The binder covers a largely helical surface of the Zf-HC2 domain-containing protein from Xylanimonas oleitrophica, where leucines, alanines, a valine and a tryptophan form a nonpolar patch bordered by charged residues.

Target sequence: MSSTPRDPLMLDAAAYVLGALPAAEHKRFEQHTEVCRSCQHAVCELSAVTDLLRLAPREAIMAWLAERPAGSEP

Starting nanobody (VHH): QVQLVESGGGLVQAGDSLTLSCAASGRTFGIDMVGWFRQHPGKEREFVASILVRSGRIYYADSVKGRFTISRDDVKNMVYLQMNSLKPEDTAVYYCAALDRVTRGGLEYVSAYWGQGTQVTVSS

Computed backbone of the complex, before any changes:
Amino acid sequence: MSSTPRDPLMLDAAAYVLGALPAAEHKRFEQHTEVCRSCQHAVCELSAVTDLLRLAPREAIMAWLAERPAGSEP
Amino acid sequence: QVQLVESGGGLVQAGDSLTLSCAASGRTFGIDMVGWFRQHPGKEREFVASILVRSGRIYYADSVKGRFTISRDDVKNMVYLQMNSLKPEDTAVYYCAALDRVTRGGLEYVSAYWGQGTQVTVSS
């Protein structure tokens, strides 16, 4: 019962944060975020992640990724 | 969901030591990396130090190696930055940040949290 579309919203927000939207769509998405709290929240959440990943040393990020659980129980 | 709060900043003289603290609260179970970043006046944030929660692996920026030490208290959900031999160049707002990984429906989701920052000022 997933009546809320998350994939389309997340794609637009992700493309926006990464600078991958065409110029007109980028401007429209920015204007949308001025009135839509869900999109504002998605942009903030994605930016927090991308900022940290961009600023941290590559070797720290690679080590962090390599330490993923193999799917074992909590 | 997770809040990070830095403390311990202040005004000190060159050569002094200072310890910053980062308190994590809320749903902290999934946090698996914590780091310190800093922002000098008029510049973007830069990396200082990080610790991987499960392995304890630690990384430092070259500019602070040998002077700063990151550590973690697992019981208290606290991360510390011990800063020794402080220089005026260390003057910045210091931010704590964390990466969180949560598995849901066979997919992994990554979140990040940033604190509001604590000012460190080192006078000559």

Residues are numbered sequentially along each chain, not by an antibody scheme. The structures and binding effects described here all come from computational prediction, and none is a laboratory measurement. Each variant is built on and compared with the reference, the best design so far. Substitutions are always in the binder.

## Variant 1

What do R101->K and A112->S, both in CDR3, do to the starting design?

Prediction: The pair is predicted to strengthen binding and becomes the reference. K101 keeps arginine's hydrogen bond to the target's W64 backbone, adds bonds to the E67 and A70 backbones and rests against P69, despite the like charge of R6 nearby. S112 retains target V49 but leaves A48, as does binder W114. Binder T103 gains a backbone bond with target S72. A better hold on the target's C-terminal stretch may explain the gain, though neither substitution is tested alone.

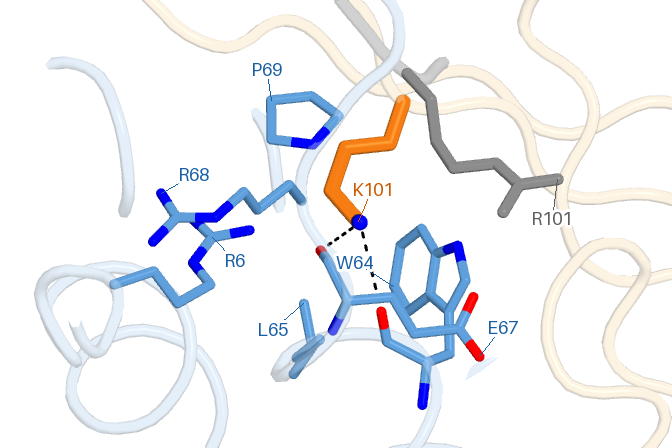
R101->K, with the old side chain gray, the new one orange, and target residues including R6, W64, E67 and P69 blue. These views use one predicted model apiece and draw its polar contacts as dashes; only those that persist from model to model count as bonds in the text.

## Variant 2

How does CDR3 respond to L107->F with S112->I?

Prediction: The variant ranks far lower. F107 keeps leucine's contact with target H41 and adds S38, while position 112 shifts from target V49 to L52. Elsewhere, binder F29 and R54 lose contacts with the C-terminal stretch. Added bulk at either site may unsettle the fit.

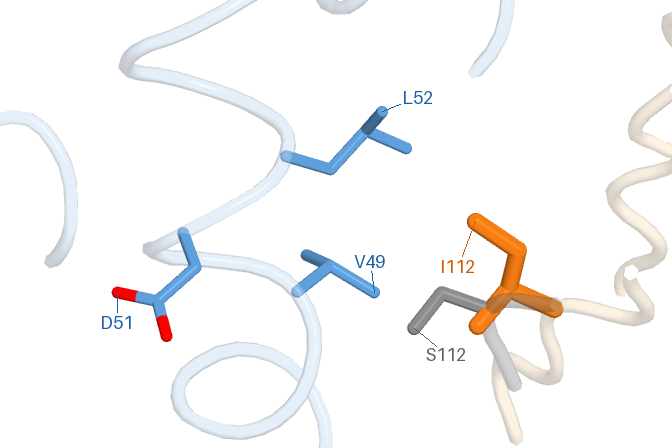
S112->I beside target V49, D51 and L52.

## Variant 3

What follows from F29->N in CDR1 and L99->Y in CDR3?

Prediction: Together they are expected to hurt. F29 lies against target A70 and E73, whereas asparagine only grazes that region. L99 spans target V49, L52 and W64; tyrosine misses V49, and binder F37 and A97 lose target L52. The large ring may fit this nonpolar patch less well than leucine.

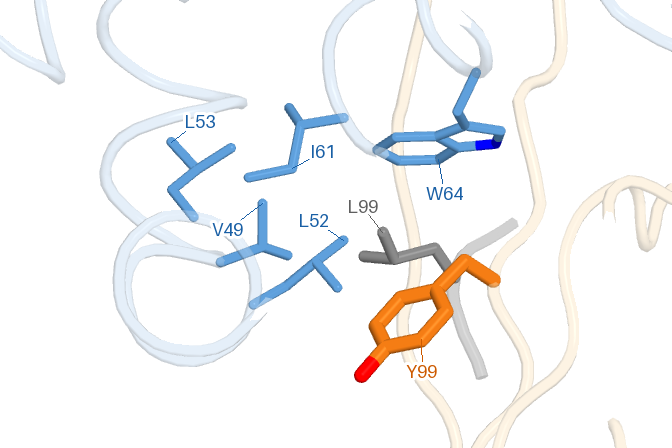
L99->Y among target V49, L52 and W64.

## Variant 4

How do the CDR3 substitutions K101->R, V102->T and E108->R fare?

Prediction: They are predicted to weaken binding. Both arginines form salt bridges with target D7, but E108's bridge to target R6 disappears, as does binder V110's contact with target W64. Position 102 stays marginal. The new charge pairs apparently do not repay the losses, and no single substitution can be blamed.

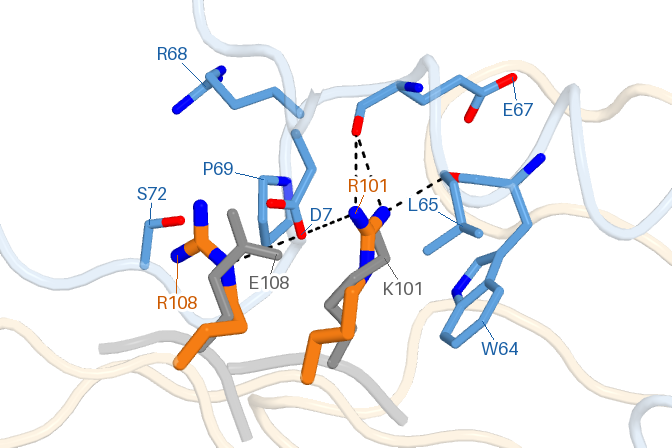
K101->R and E108->R with target D7, W64, E67 and P69.

## Variant 5

What is the effect of D32->Q in CDR1, R57->T in CDR2 and D100->L in CDR3?

Prediction: The set is predicted to be tolerated, ranking about level, and the reference stays. Q32 keeps the hydrogen bond to target W64, removes a like charge near E67 and bonds to the R68 backbone. Binder T103 loses its backbone bond with target S72, perhaps offsetting this. Positions 57 and 100 have little contact before or after.

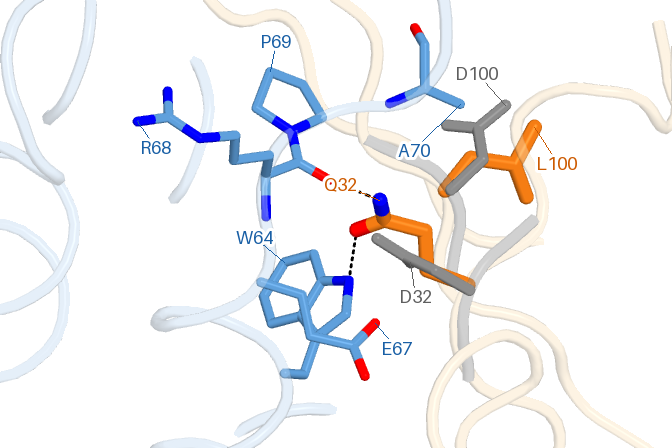
D32->Q and D100->L near target W64, E67 and R68.

## Variant 6

What happens when L107->F is paired with S111->A in CDR3?

Prediction: Binding is predicted to be greatly impaired. Position 107 still meets target H41, and 111 still only brushes target V49. Binder D32 loses its hydrogen bond to target W64, but the contacts hardly explain so large a drop. L107->F, shared with variant 2, is a suspect, though never isolated.

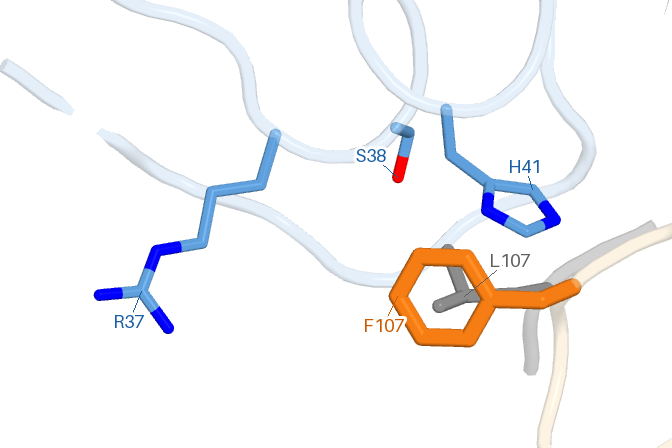
L107->F beside target R37, S38 and H41.

## Variant 7

Where do F29->R in CDR1 and T103->N in CDR3 leave the design?

Prediction: It ranks about the same, and neither substitution is kept. R29 gives up the ring's packing against target A70 and E73. N103 loses threonine's hydrogen bonds to target S72 but still lies against P69 and S72. These particular contacts seem dispensable.

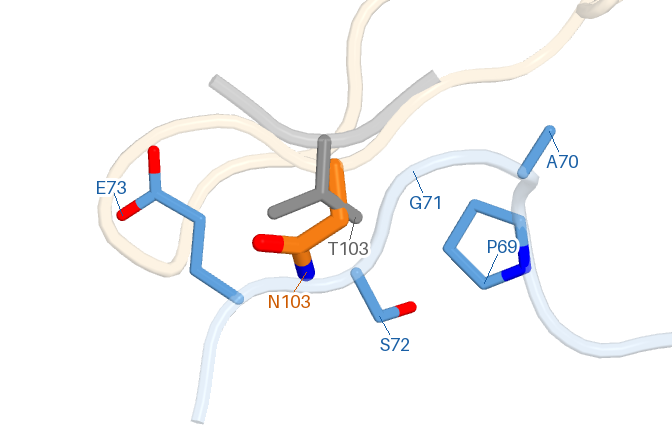
T103->N along target residues P69 to E73.

## Variant 8

What comes of R27->L in CDR1 with L99->Q in CDR3?

Prediction: The combination is predicted to be damaging. Position 27 loses only a glancing contact with target E73. Q99 keeps target L52 and W64 but not V49, and binder A97 parts from target L52. Placing a polar amide among nonpolar side chains is a plausible cost.

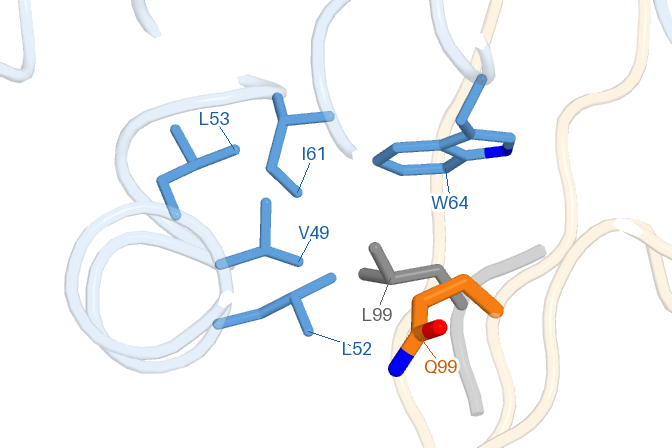
L99->Q among target V49, L52 and W64.

## Variant 9

How do two aromatic substitutions in CDR3, T103->Y and S112->F, affect the design?

Prediction: It ranks lower. Y103 stays against target P69, and its backbone bond moves from S72 to G71. F112, like I112 earlier, trades target V49 for L52, while binder A97 and L99 lose contacts with that patch. A large residue at 112 probably crowds its neighbours.

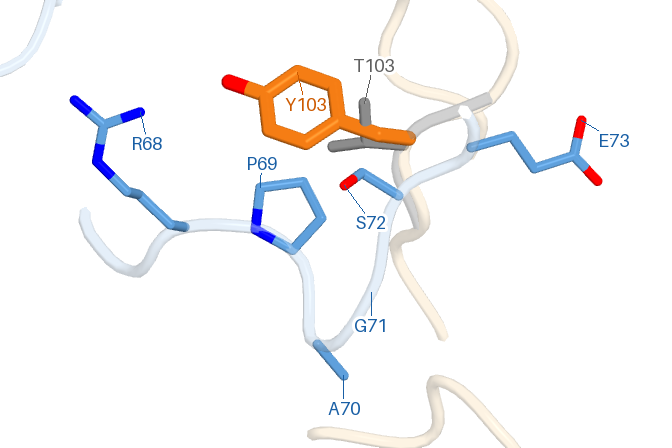
T103->Y beside target P69, G71 and S72.

## Variant 10

What results from F29->A in CDR1, Y59->K in CDR2 and S111->A in CDR3?

Prediction: These are expected to hurt binding. A29 has no lasting contact, and position 111 remains peripheral. K59 exchanges tyrosine's packing against target E59 and A60 for a salt bridge with E59 and contact with P57. Since water competes for charged groups, the bridge may not compensate for the lost aromatic surfaces.

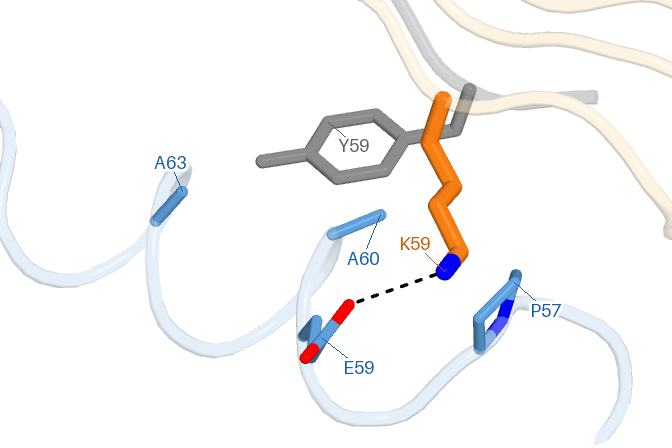
Y59->K near target P57, E59 and A60.

## Variant 11

How do F29->H and M33->L in CDR1 combine with S55->M in CDR2?

Prediction: They are predicted to improve binding, and all three enter the reference. H29 lies against target G71 and E73 instead of A70 and E73, adding a hydrogen bond to E73 that a phenyl ring cannot make. L33 preserves contact with target W64. M55 replaces serine's hydrogen bond to target E67 with packing. Binder R54, K101 and T103 also gain contacts with target A70, L65 and E73, respectively, while a few others lapse. A closer fit along the C-terminal stretch is a plausible cause, but the credit cannot be divided.

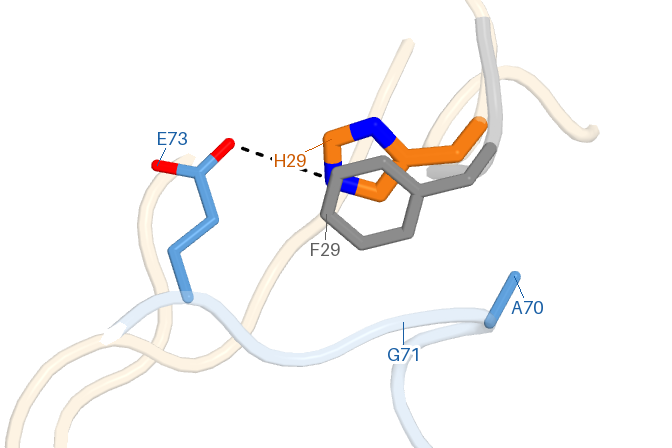
F29->H with target A70, G71 and E73.

## Variant 12

What do Y59->M in CDR2 and E108->W in CDR3 do?

Prediction: This variant ranks lower than the new reference. M59 retains target E59 and A60 and adds P57. W108 gains target A42, E45 and L46 but loses P69 and the salt bridge to R6, and binder T103 loses backbone bonds to target G71 and E73. As in variant 4, glutamate's charge pairing may be worth more than what replaces it.

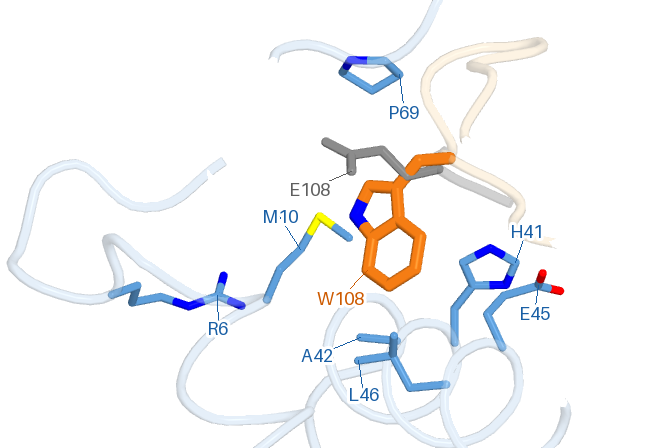
E108->W among target R6, M10, H41, E45 and L46.

## Variant 13

How does the design take L99->Y, Y109->I and V110->I, all in CDR3?

Prediction: The trio is predicted to weaken binding sharply. I109 scarcely reaches target H41 and E45, which tyrosine covers. I110 keeps its backbone bond to target E45 but swaps packing there for M10. Y99 retains leucine's partners this time, yet binder F37 again loses target L52. Both the lost ring at 109 and crowding at 99 may contribute.

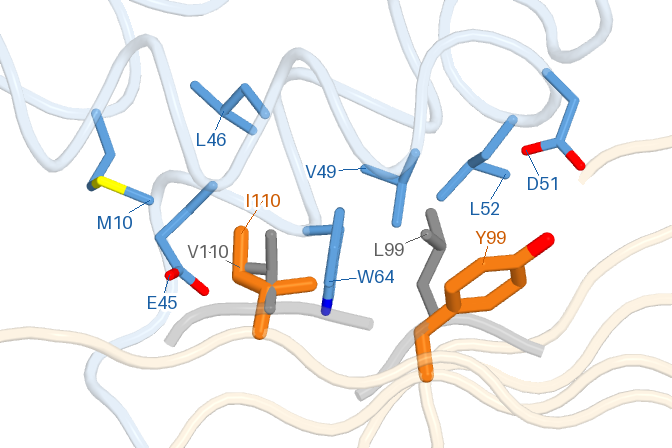
V110->I and L99->Y with target M10, L46, V49, L52 and W64.

## Variant 14

What is the outcome of R54->I in CDR2 with L99->V in CDR3?

Prediction: The pair is predicted to be severely damaging. I54 touches target E67 and A70 but cannot make arginine's hydrogen bond to the R68 backbone. The shorter V99 holds target L52 and W64 without reaching V49, and binder H29 loses its packing against target E73. Either substitution could be responsible.

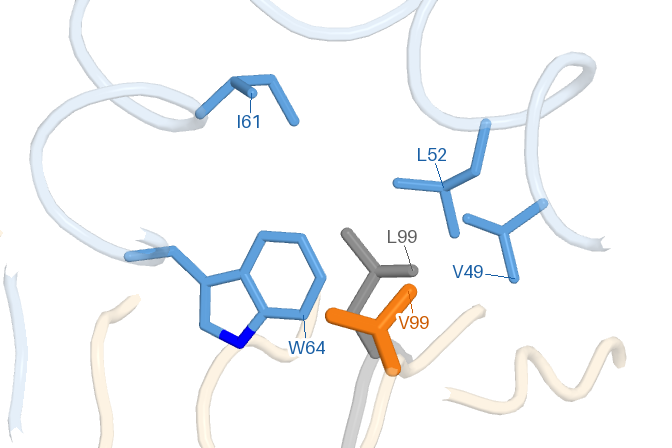
L99->V among target V49, L52 and W64.

## Variant 15

Where does a design with L52->F in CDR2, plus V102->G and Y109->T in CDR3, rank?

Prediction: It ranks much lower. Binder F52 keeps target W64 but shifts from A63 to A56 and A60. G102 loses valine's contact with target E73 and may loosen the loop. T109 retains target E45 but not H41, which, with variant 13, suggests that the tyrosine ring matters.

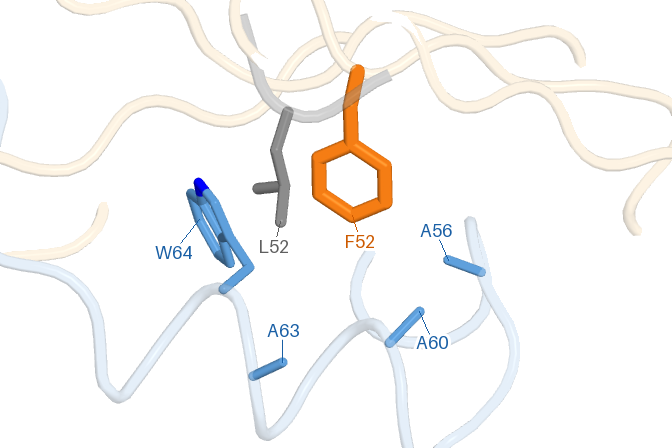
Binder L52->F beside target A56, A60, A63 and W64.

## Variant 16

What do L99->M and R104->V in CDR3 bring?

Prediction: They are predicted to impair binding. M99 meets the same target residues as leucine: V49, L52 and W64. V104 loses arginine's salt bridge and packing with target E73, and binder T103 loses its backbone bonds to target G71 and E73. The contacts point toward position 104, although methionine may also fit less well.

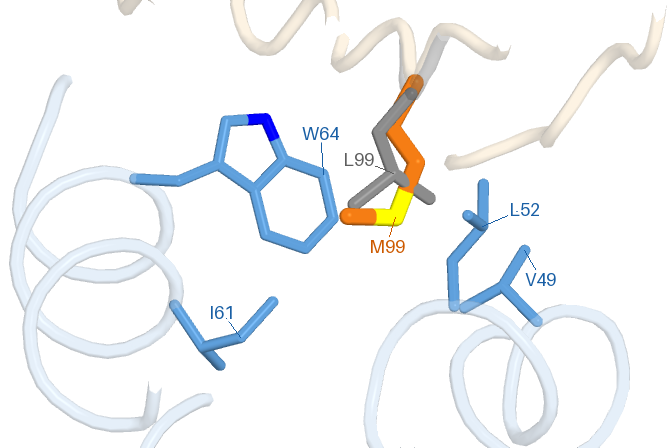
L99->M among target V49, L52 and W64.

## The final design

Variant 11 is the best overall and ranks higher than the start. It carries F29->H, M33->L, S55->M, R101->K and A112->S, and its interface is predicted with confidence.

Final sequence: QVQLVESGGGLVQAGDSLTLSCAASGRTHGIDLVGWFRQHPGKEREFVASILVRMGRIYYADSVKGRFTISRDDVKNMVYLQMNSLKPEDTAVYYCAALDKVTRGGLEYVSSYWGQGTQVTVSS

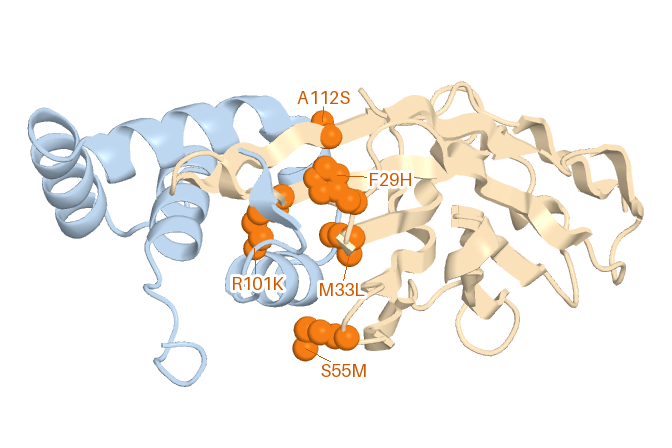
The whole final complex, with the target pale blue, the binder pale orange, and side chains that differ from the start as orange spheres.

## What this target wants

Because every variant combines substitutions, preferences at single positions are inferences. The predictions favor a compact nonpolar core over target V49, L52 and W64, supplied by binder L33, F37, L52, A97, L99, V110 and W114. Leucine is preferred at 99, where every variant with a replacement ranks lower, and a small residue at 112.

Around this core, they favor binder L107 and Y109 against target H41, and an acidic residue at 108 facing target R6. Along the target's C-terminal stretch, they favor polar partners: binder K101, R54 and T103 bonding to the backbone, and H29 and R104 meeting target E73. Binder positions 32, 57 and 100 appear more permissive, and 29 and 103 accept some change.

The predictions argue against bulk at binder positions 107 and 112, removing the ring at 109, and trading the charged residues at 54, 104 or 108 for nonpolar ones, even when the replacement makes new contacts.